# Reading a nanobody interface on a GntR-family regulator

The target is a GntR-family transcriptional regulator from Pseudonocardiaceae: MDQATPNAHPYQQVAGDLAAKITGGALAPGERLPSVRALAEEYGTTNATIQRTLALLAEQGLVDRVPNVGLFVRDPQSPTARTATVEDVMRALTEVQEALADLGQRVARLEEVADVPTGQPAHRSG

The starting binder is a 119-residue nanobody: EVQLVESGGGVVQPGRSLRLSCAASGFTLSNYKMSWVRQAPGKGLEWIGDISGFSTTEYNPSLKSLVTISRDDSTNTLYLQMNSLRAEDTAIYYCAKYNPKNPNLFDLWGKGTLVTVSS

Structure prediction before any mutation:
Amino acid sequence: MDQATPNAHPYQQVAGDLAAKITGGALAPGERLPSVRALAEEYGTTNATIQRTLALLAEQGLVDRVPNVGLFVRDPQSPTARTATVEDVMRALTEVQEALADLGQRVARLEEVADVPTGQPAHRSG
Amino acid sequence: EVQLVESGGGVVQPGRSLRLSCAASGFTLSNYKMSWVRQAPGKGLEWIGDISGFSTTEYNPSLKSLVTISRDDSTNTLYLQMNSLRAEDTAIYYCAKYNPKNPNLFDLWGKGTLVTVSS
Repeated sequence: MDQATPNAHPYQQVAGDLAAKITGGALAPGERLPSVRALAEEYGTTNATIQRTLALLAEQGLVDRVPNVGLFVRDPQSPTARTATVEDVMRALTEVQEALADLGQRVARLEEVADVPTGQPAHRSG
Repeated sequence: EVQLVESGGGVVQPGRSLRLSCAASGFTLSNYKMSWVRQAPGKGLEWIGDISGFSTTEYNPSLKSLVTISRDDSTNTLYLQMNSLRAEDTAIYYCAKYNPKNPNLFDLWGKGTLVTVSS
């Protein structure tokens, strides 16, 4: 059993490893996580430890538990899970309106047709 | 020092199998999405497959039945198993790490290992 953070409680060690996988991209935003039982087996620990691990990661905004569906890596582009106040909703609406206005300006300027070649190495090239 | 080092290449006869290794240093392989790619003489890069969290794999459909990617976390080593080798599998084989901030791009490559399939 390899641990990323020695001398921490088991749930903290597992949380550190999962967080590293999320930030490193081995677990992608929106990806479904293995079940609690599968994670307990993977890490050689108890279901209770995994439940506490997931509670910590949810608190940190890294995972979401969707009732009756499963566990997922939080997608930063998704709406928050916390209850929004009226002020939060109004701010979000203002930001969306500003983004739409900006997008509209960009679309209007595309009449001049831009070339957008990609110079990036493609993982799909054969 | 952060690097990837491929090994296990060489000359093999058609029909045989070969396993390539990619040793990673300076980072934990299992935290990143990793890939094998190859380049045949005079050709472009060809994607072989990826391995993600908890050893989830995805393969180039044209190679799917011939290759298997695996990872050993205790040795921080990535593997490519190739079966039923043919002359057209002659290539330099690379392992690569995807950029977590732009996952369509690789941000680290190995030096490659040459595989020559010849009688």

The site combines helix and loop. Target residues D17 to G24 lie along a helix that runs into a loop from G25 to P34, and a further helix supplies L39, E42 and Y43. The nanobody sets F54, in CDR2, against a largely hydrophobic patch formed by these pieces. Its N31 (CDR1) and G53 (CDR2) make backbone hydrogen bonds with target A26, while its Y32 (CDR1) and P100 (CDR3) rest on target G24.

All structures and binding outcomes here come from computation, not measurement. Numbering is sequential along each chain and follows no antibody scheme. Each trial mutates the working design, meaning the best-ranked variant so far.

## CDR2 and the surface beneath it

Trial 1 is S52I+F54V+F106Y. In the binder, S52 grazes target A26, F106 has no stable contact, and F54 lies against target L18, K21, L27, P34, L39, E42 and Y43. Relative to the starting design, the trio is predicted to strongly disfavor complex formation. No reliable pose emerges. Valine is probably too short to cover the patch as a phenyl ring does, though the other mutations may share the blame.

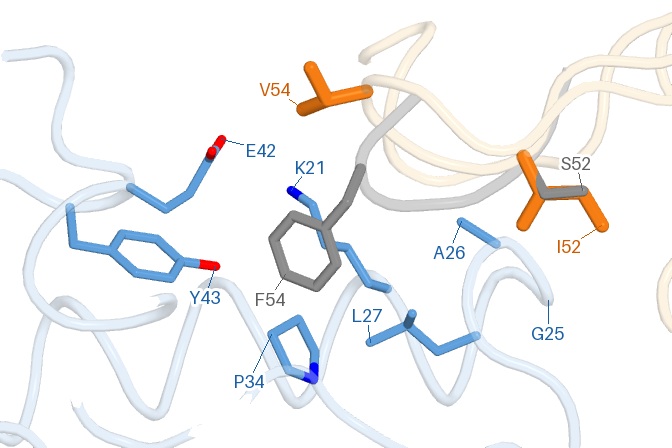
F54V and S52I laid onto the earlier pose near target A26, L27, P34 and Y43, with old side chains gray, new ones orange and target residues blue. The close-ups each come from a single predicted structure, whose polar contacts are dashed; a bond that most other predictions lack is treated as absent in the text.

Trial 2 makes T56R, at a CDR2 position with no lasting hold on the target. The mutation is a predicted gain for binding and enters the working design. The pose shifts, and R56 forms a salt bridge with target E31. Arginine's length and positive charge likely let it engage an acidic loop residue that threonine cannot reach.

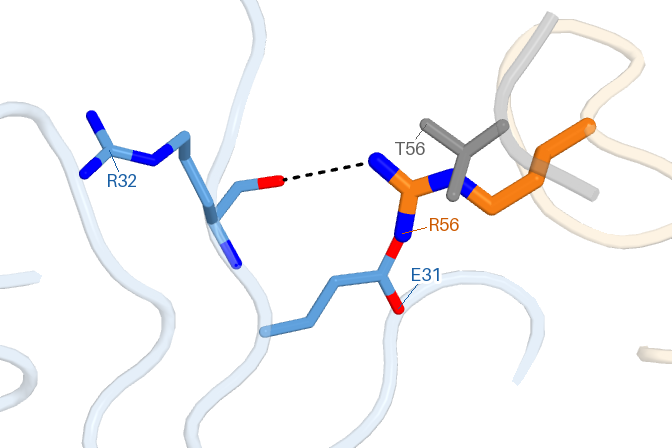
T56R beside target E31 and R32.

## Around target D17, G24 and A26

Trial 3 is N31H+D50E+F106M. Binder N31 leans on target A20 and K21 alongside its backbone bond to A26, while binder D50 and F106 have no regular partners on the target. Predicted affinity rises, and all three mutations carry forward. The pose shifts again, and H31 keeps the old contacts while adding a hydrogen bond to target D17. That bond is a plausible source of the gain, since E50 and M106 stay off the target, but this trial cannot separate the three.

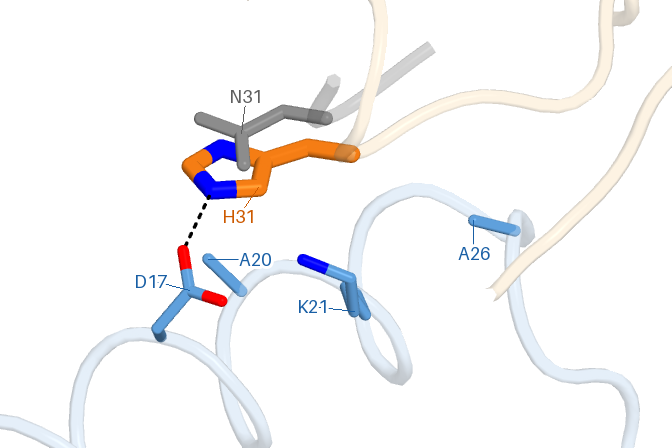
N31H with target D17, A20, K21 and A26.

Trial 4 tests S52G+L105E. Binder S52 only brushes target A26, and L105, in CDR3, makes no consistent contact. The computed call on binding is favorable, so both join the working design. G52 still brushes A26 and E105 finds no partner, so these contacts do not explain the gain. Glycine might let CDR2 settle more comfortably.

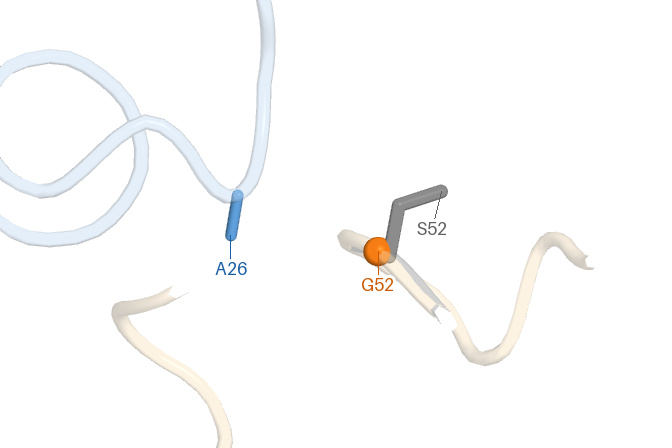
S52G next to target A26.

Trial 5 is H31N+K33M+R56M. Binder H31 bonds to target D17, and K33 skims target G24, G25 and A26. Binder R56 by now supplements its salt bridge with a hydrogen bond to the backbone of target R32. Under this variant, interaction is expected to be heavily disfavored, and the binder cannot be placed with confidence. Removing two positive charges and the histidine may strip away too much polar pairing at once.

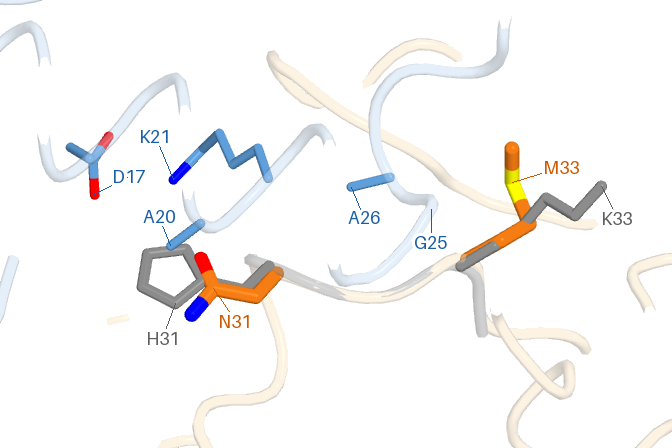
H31N and K33M near target D17, A20, K21, G25 and A26.

Trial 6 brings S30Y+H31W+G53L. Binder S30 lightly touches target K21 and A26, H31 meets target D17, A20 and K21, and both H31 and G53 bond to the A26 backbone. Modelled binding deteriorates sharply, with no dependable pose. Three larger side chains plausibly crowd a spot where the two backbones need to approach closely.

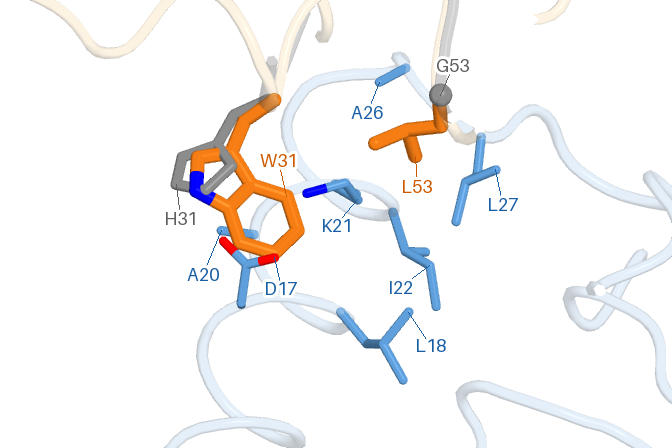
H31W and G53L laid onto the earlier pose, among target D17, A20, K21, A26 and L27.

Trial 7 makes Y32I alone, replacing the binder tyrosine that covers target G24. Relative to the working design, it seems in the prediction to greatly disfavor complex formation. I32 still rests on G24, so the contact partner is unchanged. Shape may be the reason: glycine leaves the backbone exposed, and a flat ring could cover it better than a branched side chain.

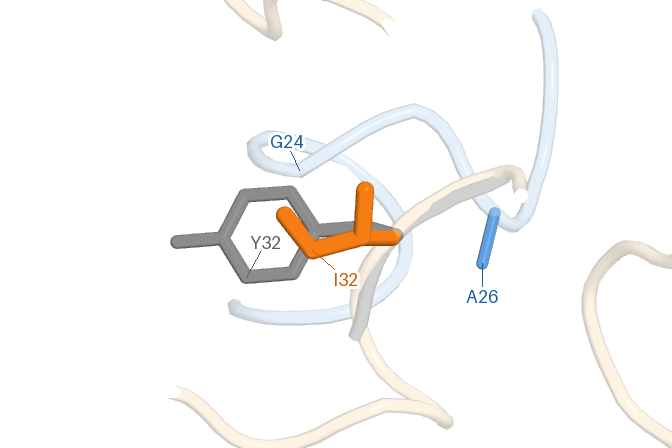
Y32I by target G24 and A26, with the old binder laid onto the new pose.

Trial 8 is H31F+R56V+P100Q. Binder H31 bonds to target D17, R56 engages target E31 and R32, and P100 sits on target G24. The variant shows a large loss in predicted affinity. F31 keeps the contacts with target A20, K21 and A26 but cannot hydrogen-bond to D17. V56 loses hold of the target, while Q100 still meets G24. The missing polar links are a likely cost, and losing proline's rigidity may add to it.

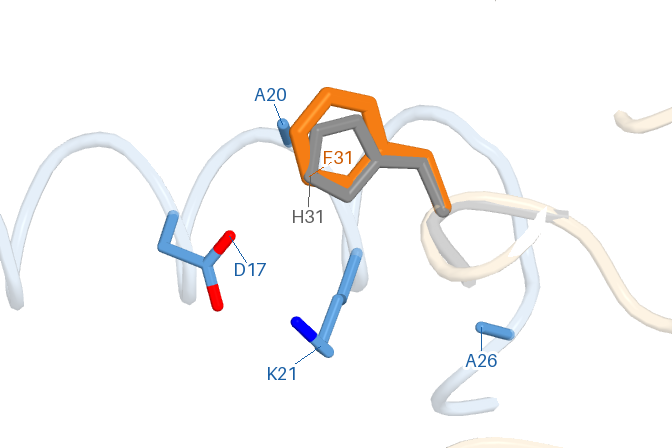
H31F with target D17, A20, K21 and A26.

## The hydrophobic patch and the binder's periphery

Trial 9 tests S30E+F54Q. Binder S30 sits at the fringe of target K21 and A26, and F54 now covers target L18, L27, P34, L39, E42 and Y43. The pair is a large predicted loss for binding and yields no trustworthy pose. A polar glutamine is probably a poor match for this greasy surface, although the added negative charge could also matter.

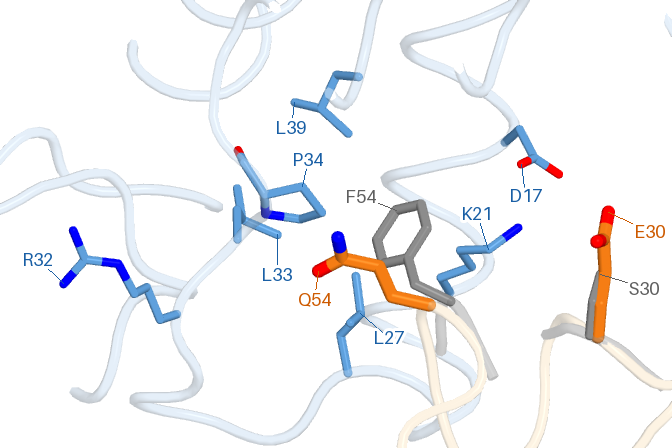
F54Q and S30E laid onto the earlier pose, near target D17, K21, L27, P34 and L39.

Trial 10, G52S+E105L+M106F, restores three starting residues. Binder G52 grazes target A26, while E105 and M106 have no stable contacts. Predicted affinity falls. The restored residues touch the target no differently, but binder R56 loses its hydrogen bond to the backbone of target R32. One or more of these positions may therefore act indirectly, by influencing how the loops sit.

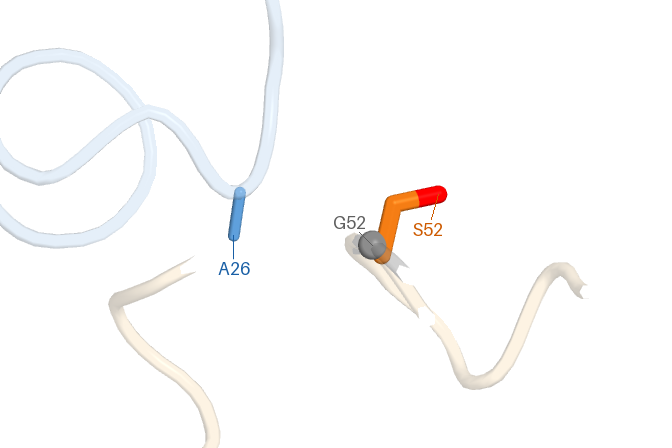
G52S next to target A26.

Trial 11 is K33R+E50D. Binder K33 lightly meets target G24, G25 and A26, and E50 lacks a steady target partner. The computed call is neutral, and the working design keeps K33 and E50. R33 makes the same faint contacts, and D50 gains none. Both swaps preserve charge at peripheral positions, which probably explains the tolerance.

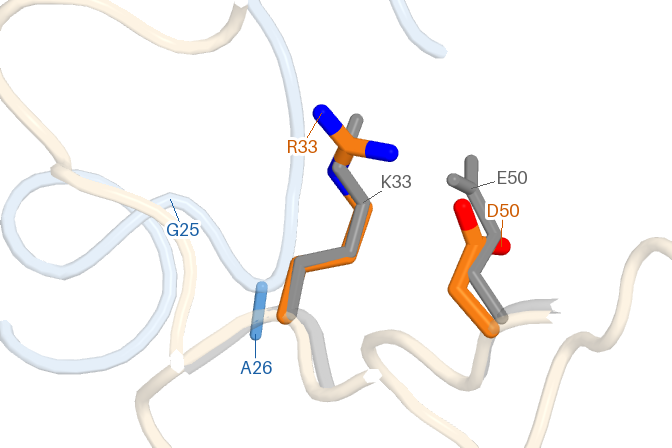
K33R and E50D with target G25 and A26.

## Along the target's helices

Trial 12 makes S30L+Y32R. Binder S30 brushes target K21 and A26, and Y32 lies over target G24. Interaction is expected to be strongly disfavored, and no convincing pose appears. Given the result for Y32I, losing the ring is a reasonable suspect, though the leucine's effect is not separated out.

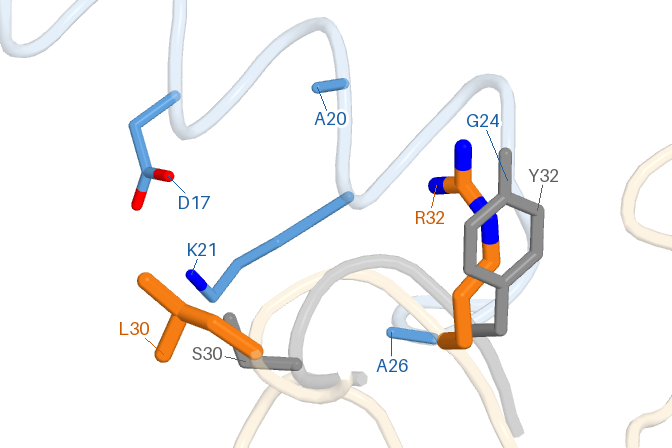
Y32R and S30L laid onto the earlier pose, near target A20, K21, G24 and A26.

Trial 13, Y32L+P100L, changes both binder residues that rest on target G24. Predicted binding deteriorates greatly, and the binder's placement becomes uncertain. Hydrophobicity alone seems insufficient at this helix end, which may call for the shape of tyrosine, the stiffness of proline, or both.

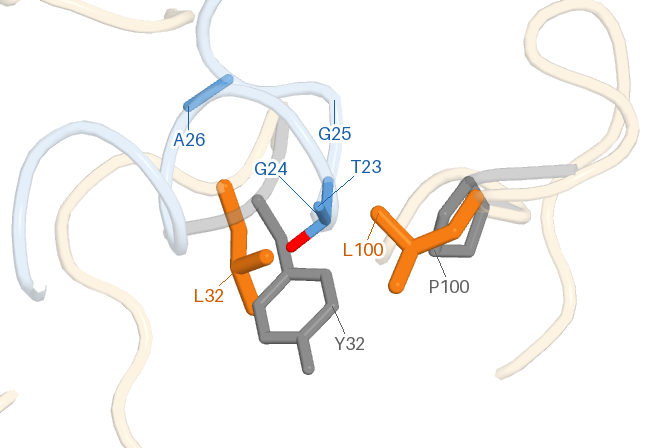
P100L and Y32L laid onto the earlier pose, beside target T23, G24, G25 and A26.

Trial 14 tests S30D, replacing the binder serine that skims target K21 and A26. Relative to the working design, it is predicted to disfavor complex formation. D30 gains a salt bridge with target K21 but also lies close to the negative charge of target D17. Repulsion, along with the cost of taking water away from a carboxylate, may outweigh the new pairing.

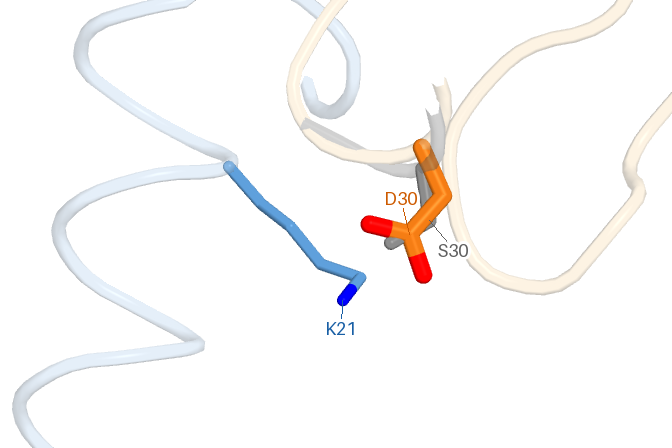
S30D beside target K21.

Trial 15 is F54Y+P100Q. Binder F54 occupies the hydrophobic patch, and P100 leans on target G24. Together the mutations are a large computed loss for binding. Y54 hydrogen-bonds to target Y43 and picks up K21 but loses L18, while Q100 stays on G24. The hydroxyl may unseat the ring. However, P100Q also appears in trial 8, so the cost could lie with either mutation.

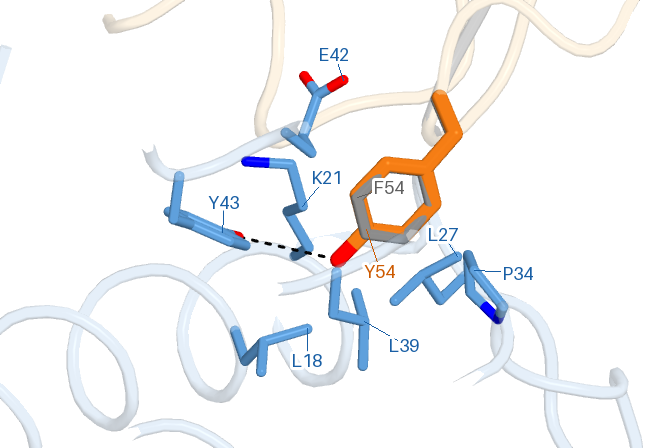
F54Y among target L18, K21, L27, P34, L39, E42 and Y43.

Trial 16 makes H31T. The binder's histidine bonds to target D17, lies against A20 and K21, and pairs its backbone with A26. Evaluated for binding, the mutation draws an unfavorable prediction. T31 retains target A20 and the backbone bond but loses D17 and K21. This single change suggests that histidine's reach and hydrogen bonding are useful here.

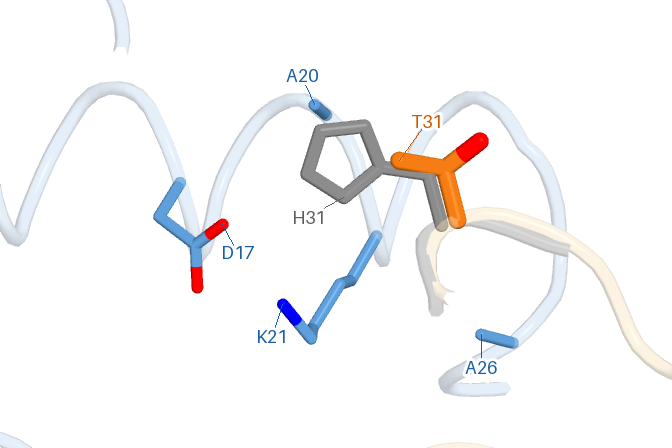
H31T with target D17, A20, K21 and A26.

## The interface as a whole

The best design overall is the one from trial 4, carrying N31H+D50E+S52G+T56R+L105E+F106M. It ranks far above the start in predicted binding, and its interface is modelled with confidence.

Its sequence is: EVQLVESGGGVVQPGRSLRLSCAASGFTLSHYKMSWVRQAPGKGLEWIGEIGGFSRTEYNPSLKSLVTISRDDSTNTLYLQMNSLRAEDTAIYYCAKYNPKNPNEMDLWGKGTLVTVSS

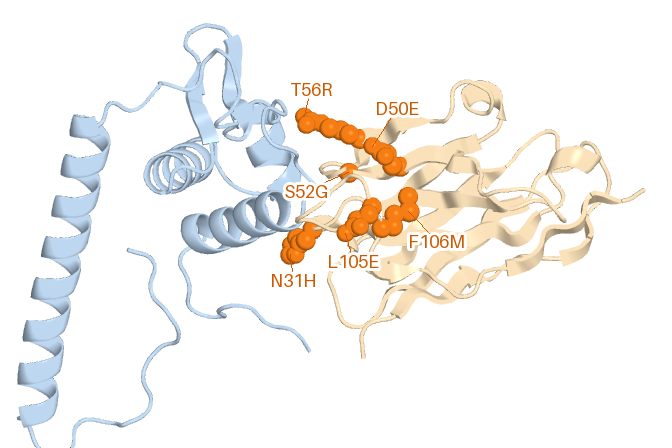
The whole final complex, with the target pale blue, the binder pale orange and side chains that differ from the start as orange spheres.

The predictions favor a binder with phenylalanine at 54 on the target's hydrophobic patch, and tyrosine at 32 with proline at 100 over target G24. Of these, only the tyrosine is tested alone. Binder positions 31 and 53 hold the backbone of target A26, with glycine at 53 likely leaving room for that approach.

Around this core, they favor partners for the target's acidic residues: histidine at binder position 31 for target D17, and arginine at 56 for target E31 and the R32 backbone. Binder G52, E105 and M106 are preferred as a group despite little direct contact, and positions 33 and 50 tolerate a pair of conservative swaps.

The predictions argue against acidic residues at binder position 30, added bulk around the backbone bonds, and trading the rings at 32 and 54 for aliphatic or flexible polar side chains. They also suggest checking neighboring charges before adding a salt bridge.